# Side-chain substitutions in a nanobody against a polyketide cyclase

The target is a polyketide cyclase from Alphaproteobacteria.

Target sequence: MSDSIAVHGSFTIERRYPTTPSKVFAACANPSLKRSWFADSDTHEVETYESDFRIGGAERLTYRFGPSSPFPGAELTNEGVYHDIVDQRRIVTSARMALQGKPISVALETIEIAGAGEETSLTCTFQGVFFEGADGPAMREQGWHDLLDRLGRALAS

Starting nanobody, numbered sequentially along the chain: DVQLVESGGGSVQAGGSLRLSCAASGRTLRIVQVAWFRQAPGKEREFVVAILLKFGSTSYADSVKGRFTISVDNAKDTVYLQMNSLKPEDTAVYYCAANERVNLYGNDYDYWGLGTQVTVSS

Here is the predicted structure of the unmutated complex.
């Protein structure tokens, strides 16, 4: 069978958005706004998105992959907890991702927000362990690039 | 590299059964996900079933649930598709596909077989 070695990885992504720190923070804090860029997609159907945005609060996402995906009908869950929230400045979340009920990763995810002239800088730092055969750090990083691009589009509307 | 060879296709009357095999060779210990797809003449390729080899977790297309079963023989590096209660609409070329990582994006598989024909007559 496959080896049993977990893979560790981390990455940092920076984006600049042409808007205020308040608006960038709200897009991460308000469950309706966050759902639009973090959860909704043309490639899957969201079954549940819930966020209790407070320290100790839970964030839960469950979706099923669509017909064009490599594993149509499969269920993905992402279960997170908010560990630190500093208004308009920082959000720290731990998250456990599972596919078909089997854990594939556990990670710490840090979003930092700062004003940069007329723009706002967002830095996403991911630090995690990927279990045997999981997507791995490179694929996860590409997924986060895509998410942060969707955030940019949501902020522009 | 991994090579995938499908076999077990053929002709059968509606209501019958067939078992397809997907034999893998090469660096097969790196394979974590296997799927079956099918393509009927004039139609786009469609998903049938996938399995995560480590956990045995499966997902079936709605059109085949309850009739098709995927299974694995690790000793032979072979994945099977048992197809029961076959219908004329199951007629297609069936392809085996495999990935070295769980793929969370698109339908992009690393390796594909050349396919095996299944024909179901009324």
């Amino acid at each position: 069978m496959s080896d049993s070695i977990a893979v560790h990885g981390s990455f940092t992504i920076e984006r600049r958005y042409p808007t205020t720190p308040s608006k960038v923070f709200a897009a991460c804090a308000n469950p309706s706004l966050k759902r639009s860029w973090f959860a909704d997609s043309d490639t899957h159907e969201v079954e549940t998105y819930e966020s209790d945005f407070r320290i100790g609060g839970a964030e839960r996402l469950t979706y099923r992959f669509g017909p064009s995906s490599p594993f149509p009908g499969a269920e993905l869950t992402n279960e997170g907890v908010y560990h630190d929230i500093v208004d308009q400045r920082r959000i720290v979340t731990s998250a456990r991702m599972a596919l078909q009920g089997k854990p594939i990763s556990v990670a710490l995810e840090t979003i930092e927000i700062a004003g940069a002239g007329e723009e706002t800088s967002l830095t996403c730092t991911f630090q995690g362990v990927f279990f045997e055969g999981a997507d791995g750090p490179a694929m996860r990083e590409q997924g986060w690039h895509d998410l942060l691009d969707r955030l940019g589009r949501a902020l522009a509307s | 590299d991994v090579q995938l060879v499908e076999s077990g296709g053929g002709s059968v009357q509606a209501g019958g059964s067939l078992r397809l095999s997907c034999a893998a060779s090469g660096r097969t210990l790196r394979i974590v996900q296997v799927a079956w797809f099918r393509q009927a003449p004039g139609k786009e390729r469609e998903f049938v079933v996938a399995i995560l080899l480590k956990f045995g977790s499966t997902s079936y297309a709605d059109s085949v649930k309850g009739r098709f079963t995927i299974s694995v023989d690790n000793a032979k590096d072979t994945v099977y598709l048992q197809m029961n209660s076959l219908k004329p609409e199951d007629t297609a070329v069936y392809y085996c596909a495999a990935n070295e990582r769980v793929n969370l994006y698109g339908n992009d598989y690393d390796y594909w077989g050349l396919g095996t024909q299944v024909t179901v007559s009324s």

All structures here are models, and every effect on binding is a computed estimate that no experiment has tested.

## Ala50→Leu

Ala50, in the binder's CDR2, rests against the target's Phe71. What does a larger hydrophobic side chain do here?

Prediction: The candidate scores about level with the starting design, which is retained. Leu50 meets the same ring. Neighboring contacts shift, with binder Gln33 reaching target Phe71 as binder Ser59 leaves it, so gains and losses may cancel.

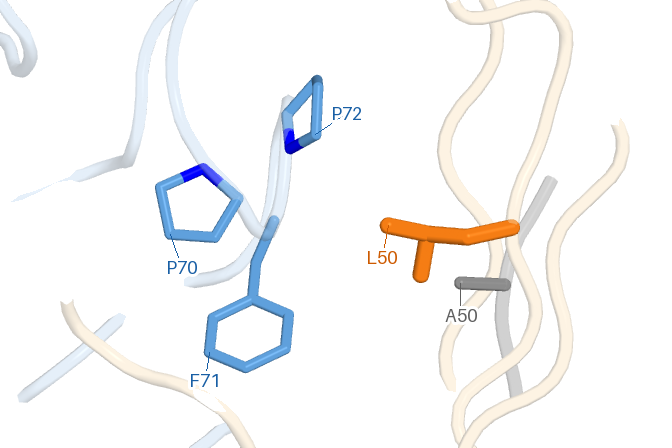
Ala50→Leu beside target Pro70, Phe71 and Pro72, with the old side chain gray, the new one orange and target residues blue. Throughout, dashed lines are the polar contacts of just the one model drawn; the text counts only contacts that most of the models share.

## Leu52→Glu and Gly106→Ala

The binder's Leu52 packs against target Phe71 and Leu99, while its CDR3 Gly106 grazes the target loop from Ser68 to Pro70. How does the complex respond when both change?

Prediction: This pair is strongly disfavored by the calculation and is dropped. The model cannot place the binder with confidence, so no new contacts can be described. Burying a charge against hydrophobic side chains is a plausible cause, although neither substitution is tested alone.

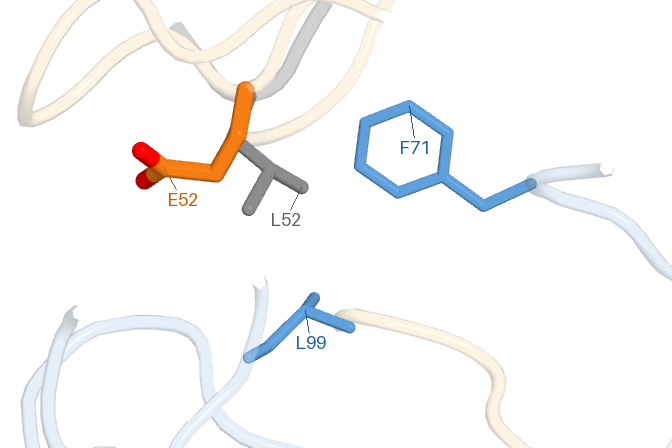
Leu52→Glu with target Phe71 and Leu99.

## Ile51→Met

Ile51, in the binder's CDR2, only brushes target Phe71. What follows from making it a flexible methionine?

Prediction: Computed binding is essentially unchanged, and Ile51 stays. Methionine is just as distant from the ring, suggesting that this side chain contributes little directly.

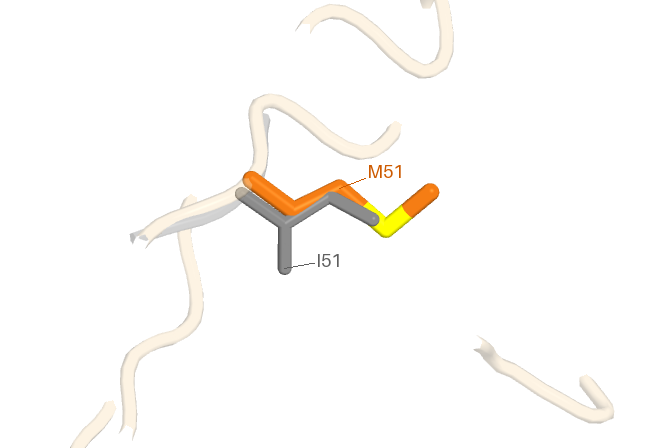
Ile51→Met, with no target residue near enough to draw.

## Asn103→Phe

The binder's CDR3 Asn103 lies against target Pro70. How does an aromatic ring compare with the amide?

Prediction: The two score about the same, so the starting design stands. Phe103 touches Pro70 and also the target's helical Met139, and binder Leu29 and Leu53 meet the target's N-terminus. However, binder Gln33 loses its hydrogen bond to the target's Pro70 backbone, which may offset the additions.

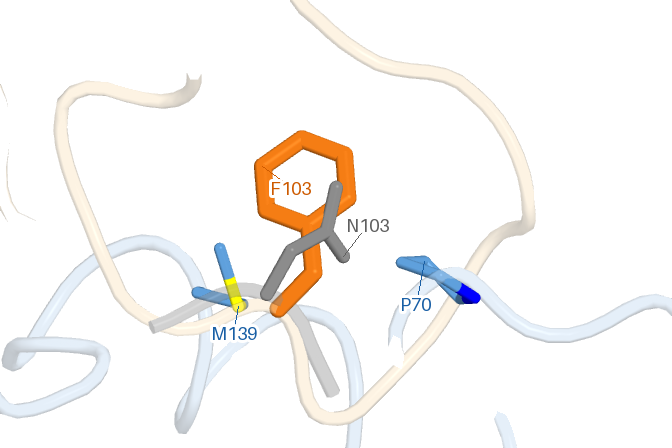
Asn103→Phe with target Pro70 and Met139.

## Leu53→Glu

Leu53, in the binder's CDR2, has no lasting contact with the target. What happens when it becomes a charged residue?

Prediction: The candidate is predicted to bind more tightly and becomes the best design so far. Glu53 makes no lasting contact either, but the binder's Lys54 backbone now hydrogen-bonds to target Lys102, and its Phe55 reaches target Leu99 and Gln100. Other contacts fade, including binder Leu52 with target Leu99. The benefit is probably indirect, through the way CDR2 settles.

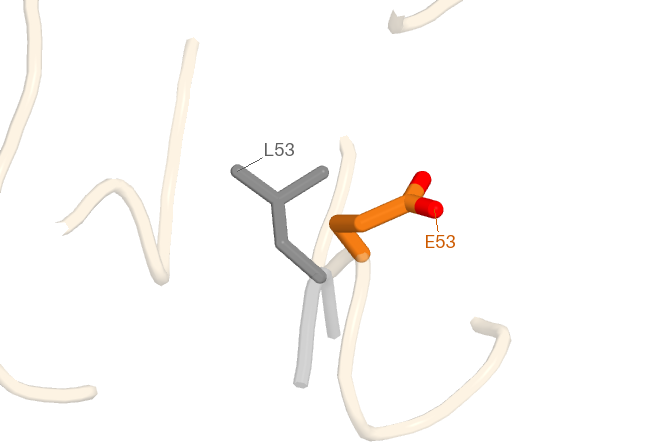
Leu53→Glu, with no target residue close enough to show.

## Leu52→Phe and Ser59→Gly

In this design, binder Leu52 sits against target Phe71, and binder Ser59 hydrogen-bonds to the backbone of target Pro70. What comes of enlarging one and removing the other's side chain?

Prediction: The pair scores below the best design so far and is set aside. Phe52 touches target Phe71 and Ala74, but Gly59 merely skims target Pro72. Losing the serine's hydrogen bond could outweigh the added packing, though the two effects cannot be separated.

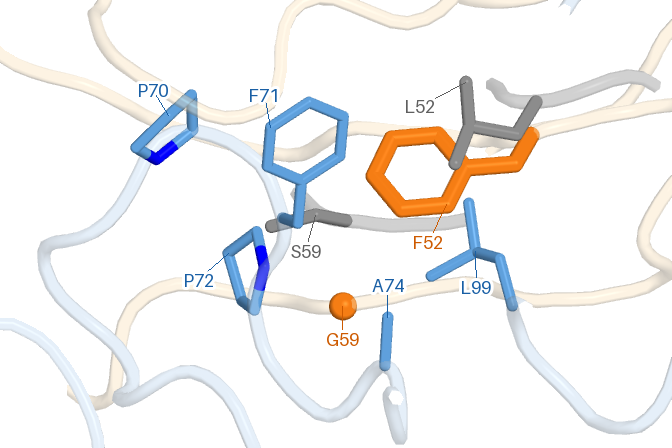
Leu52→Phe and Ser59→Gly among target Pro70, Phe71, Pro72, Ala74 and Leu99.

## Leu52→Ile

Isoleucine is the same size as the binder's Leu52, which contacts target Phe71, but branches closer to the backbone. How does that shape fare?

Prediction: The calculation shows no clear preference, and leucine remains. Ile52 keeps the Phe71 contact, while the backbone hydrogen bond to target Lys102 passes from binder Lys54 to Phe55. In this setting, the loop seems to accommodate either shape.

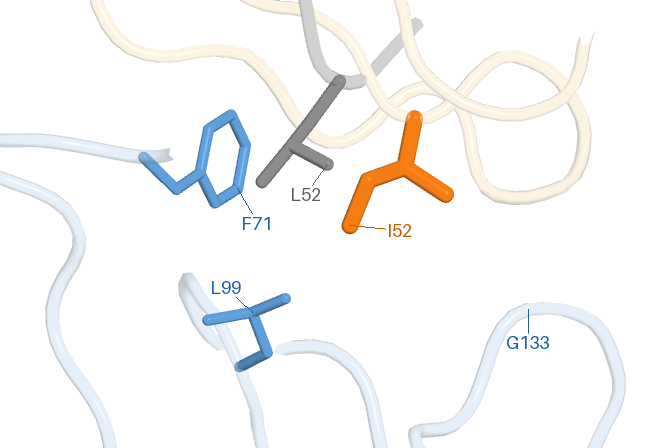
Leu52→Ile near target Phe71, Leu99 and Gly133.

## Lys54→Arg

The binder's Lys54 hydrogen-bonds to the backbone of target Glu132 and, through its own backbone, to target Lys102. How does the other long, positive side chain compare?

Prediction: Arginine scores on a par with lysine and is not adopted. The bond to Lys102 survives, while packing replaces the hydrogen bond to Glu132. Preserving the charge and the backbone link may be enough.

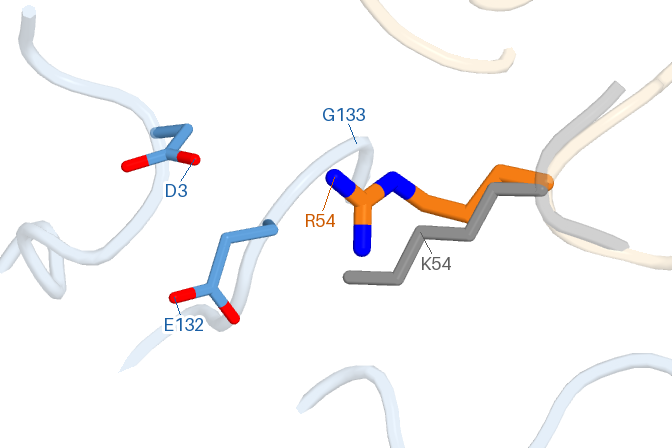
Lys54→Arg with target Asp3, Glu132 and Gly133.

## Val102→Asn

The binder's CDR3 Val102 packs against target Leu99 and forms a backbone-to-backbone hydrogen bond with target Gly133. What does a polar side chain do there?

Prediction: This candidate is predicted to bind more weakly, so valine stays. Asn102 hydrogen-bonds to the backbone of target Gly133 and Ala134 and touches Asp135, but leaves Leu99. An amide must shed water to enter an interface, and its new bonds probably do not repay that cost and the lost hydrophobic contact.

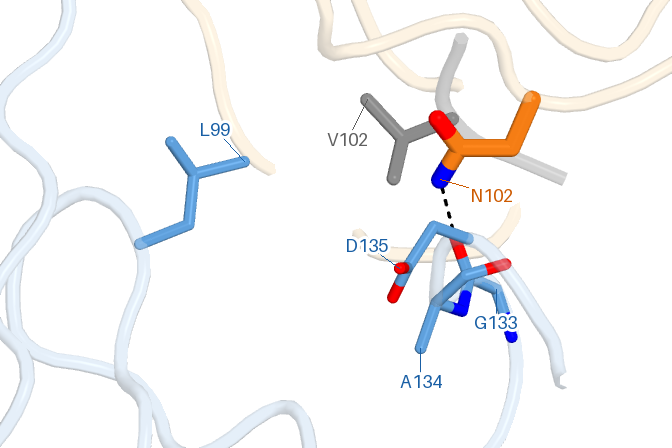
Val102→Asn with target Leu99, Gly133, Ala134 and Asp135.

## Gln33→Gly

Gln33, in the binder's CDR1, leans on target Phe71. What is the effect of deleting its side chain?

Prediction: Modeled binding hardly moves, and Gln33 is kept. Gly33 has no persistent target contact, but binder Val102 now meets target Phe71 and binder Tyr109 hydrogen-bonds to the target's Pro70 backbone. These neighbors may compensate.

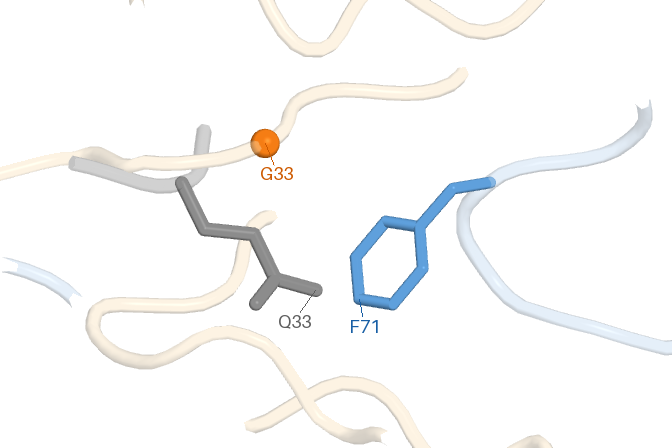
Gln33→Gly beside target Phe71.

## Leu52→Trp and Ser59→Trp

Binder Leu52 contacts target Phe71, and binder Ser59 bonds to the target's Pro70 backbone. How do two tryptophans fare in their place?

Prediction: The calculation disfavors the pair, and neither is retained. Trp52 reaches target Leu99 and Ile104, while Trp59 covers target Phe71, Ala74 and Gln100. The serine's hydrogen bond disappears, along with binder Lys54's bond to target Lys102 and binder Phe55's packing on target Leu99 and Gln100. The bulky rings appear to displace useful interactions.

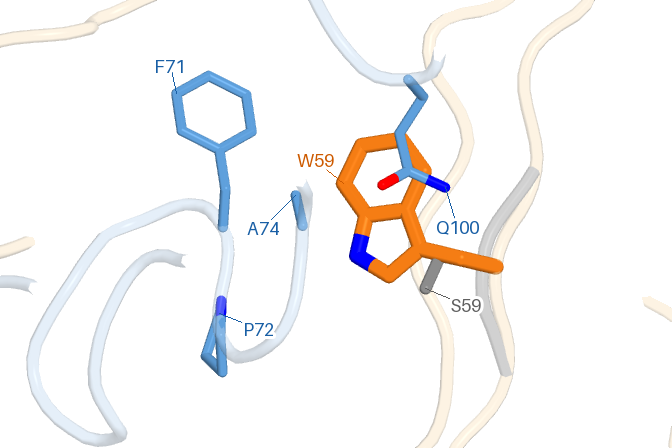
Ser59→Trp with target Phe71, Pro72, Ala74 and Gln100, the old binder superimposed on the new pose.

## Arg30→Lys

The binder's CDR1 Arg30 lightly touches target Asp3 and Glu132. What changes with lysine?

Prediction: The candidate is about even with the best design so far, which keeps Arg30. Lys30 finds no regular partner, suggesting that those glancing contacts matter little in this design.

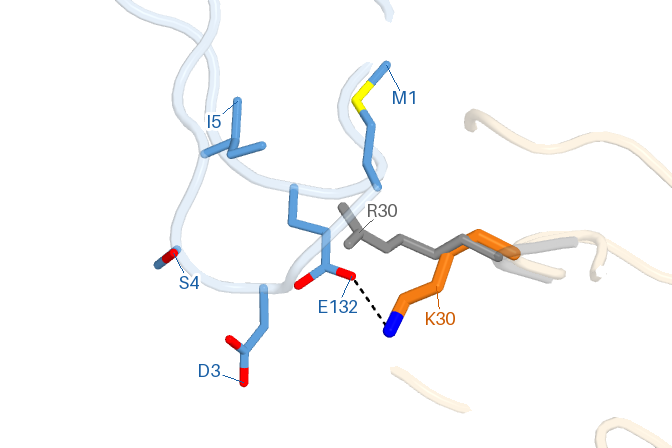
Arg30→Lys near target Met1, Asp3, Ser4, Ile5 and Glu132.

## Gly106→Ser

The binder's Gly106 now has no consistent contact with the target. What does adding a small polar side chain do?

Prediction: Serine is favored by the calculation and is carried forward alongside Glu53. It only grazes target Pro70, so contacts do not explain the gain. Serine allows fewer backbone conformations than glycine and might steady CDR3.

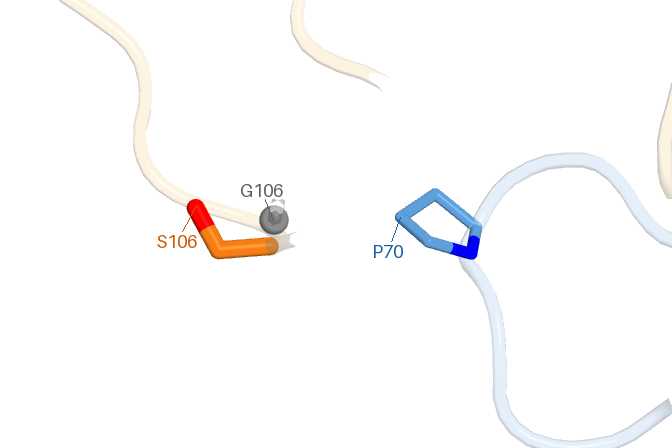
Gly106→Ser beside target Pro70.

## Asn107→Phe

Next along the binder's CDR3, Asn107 rests on target Pro70. How does phenylalanine behave against this proline?

Prediction: The candidate scores above the best design so far and replaces it. Phe107 keeps the same partner, although binder Val102 loses contact with target Ala134 and Asp135. Aromatic faces often pack well on proline, which may explain the gain. Phenylalanine at binder position 103 also met Pro70 without a benefit, so placement seems to matter.

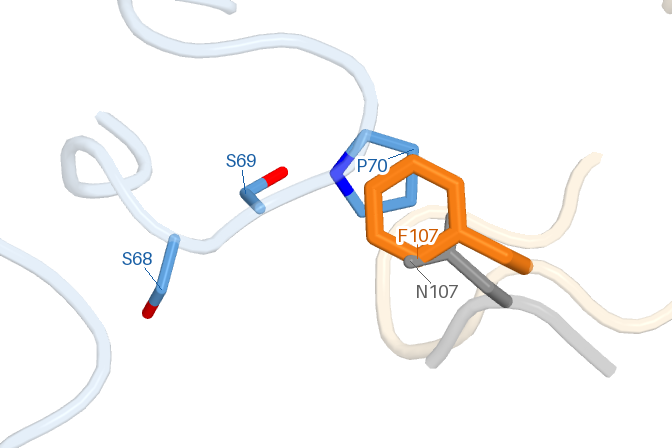
Asn107→Phe against target Ser68, Ser69 and Pro70.

## Leu52→Ile and Phe55→Val

Binder Leu52 still touches target Phe71, while binder Phe55 spreads across target Leu99, Gln100, Lys102 and Ile104. What happens with an isoleucine and a valine there?

Prediction: The candidate is predicted to bind much more weakly and is discarded. Ile52 touches target Phe71 and Leu99, but Val55 retains only Gln100 and Lys102. Hydrogen bonds from binder Lys54 to target Glu132 and from binder Ser59 to target Pro70 are lost. Reduced hydrophobic coverage could contribute, but this pairing cannot assign the loss to valine.

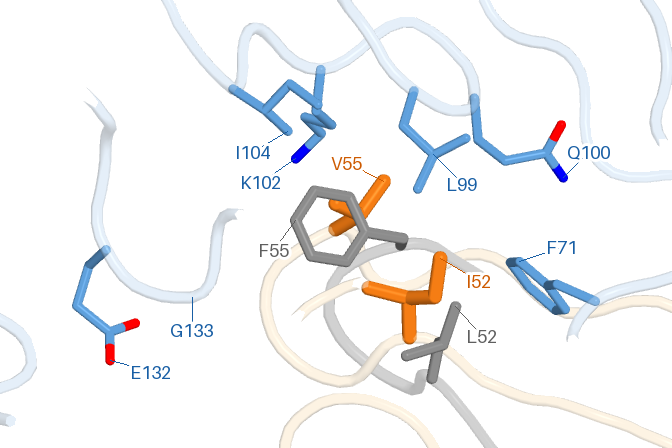
Phe55→Val and Leu52→Ile with target Phe71, Leu99, Gln100, Lys102, Ile104, Glu132 and Gly133.

## Leu52→Ile alongside Ser106 and Phe107

Now only the binder's Leu52, packed against target Phe71, changes. How does isoleucine fare in a design that carries Ser106 and Phe107?

Prediction: It scores far below the best design so far, which keeps leucine. Ile52 still meets Phe71, but binder Ser59 loses its hold on target Pro70 and Phe71, and binder Tyr105 leaves target Phe65. The same substitution was neutral earlier, so its effect apparently depends on the surrounding loops. The previous candidate's large drop therefore need not have come from Val55.

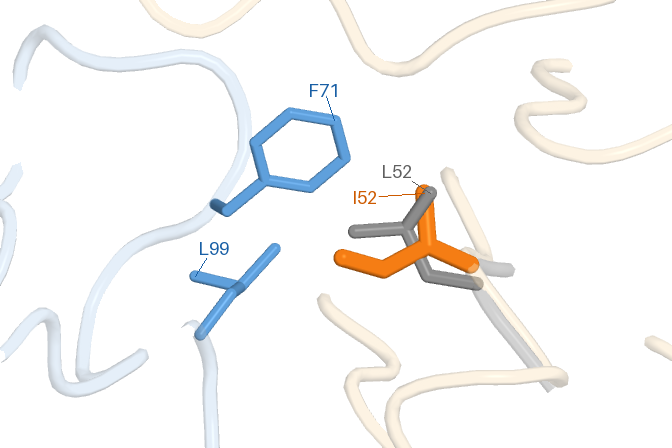
Leu52→Ile with target Phe71 and Leu99.

## Leu52→Ile and Ser57→Ala

Binder Leu52 contacts target Phe71, and nearby binder Ser57 just skirts target Phe71, Ala74 and Gln100. What is the result of changing them together?

Prediction: The pair is predicted to bind more tightly than the best design so far, and both substitutions are kept. Ile52 and Ala57 each pack on target Phe71. The binder's Gly56 backbone gains a hydrogen bond to target Gln100 as binder Phe55 leaves that residue, and binder Arg101 and Val102 reach target Ala134.

Because Ile52 alone fares badly in the same background, Ala57 accounts for the reversal. Removing the hydroxyl probably lets CDR2 settle closer to the target's aromatic ring. Ala57 with Leu52 remains untested.

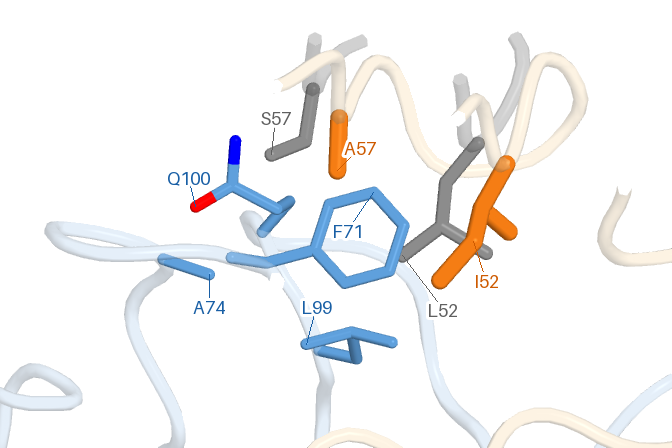
Ser57→Ala and Leu52→Ile with target Phe71, Ala74, Leu99 and Gln100.

## What this target wants from a binder

The best design overall carries Leu52→Ile, Leu53→Glu, Ser57→Ala, Gly106→Ser and Asn107→Phe. It scores far above the starting nanobody, and its interface is modeled with confidence.

Final sequence: DVQLVESGGGSVQAGGSLRLSCAASGRTLRIVQVAWFRQAPGKEREFVVAIIEKFGATSYADSVKGRFTISVDNAKDTVYLQMNSLKPEDTAVYYCAANERVNLYSFDYDYWGLGTQVTVSS

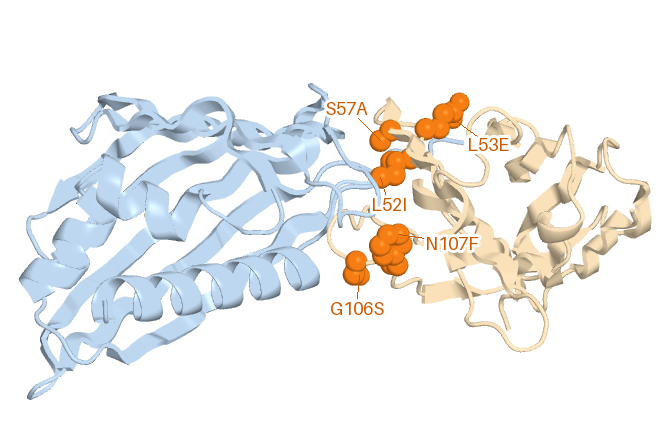
The whole final complex, with the target pale blue, the binder pale orange and side chains that differ from the start as orange spheres.

The predictions favor closely fitted nonpolar side chains around the target's Pro70 and Phe71. Binder Ala50, Ile52 and Ala57 gather on Phe71, with Ile52 favored only alongside Ala57, and the aromatic Phe107 covers Pro70. Binder Ser59 supplies a hydrogen bond to the Pro70 backbone, a bond missing from several disfavored candidates.

Target Leu99 anchors further hydrophobic packing, from binder Phe55, Val102 and Leu104, while binder Leu104 and Tyr105 meet target Phe65. The binder's backbone adds hydrogen bonds from Lys54 to target Lys102, Gly56 to target Gln100 and Val102 to target Gly133. At the margins, the calculation prefers glutamate at binder position 53 and serine at 106, probably for indirect reasons.

The predictions argue against asparagine at binder position 102, and against combinations that put a charge at 52 or pair an aromatic there with the loss of Ser59. They also caution against assuming that extra contacts are a gain, or that a conservative substitution stays harmless once other residues have changed.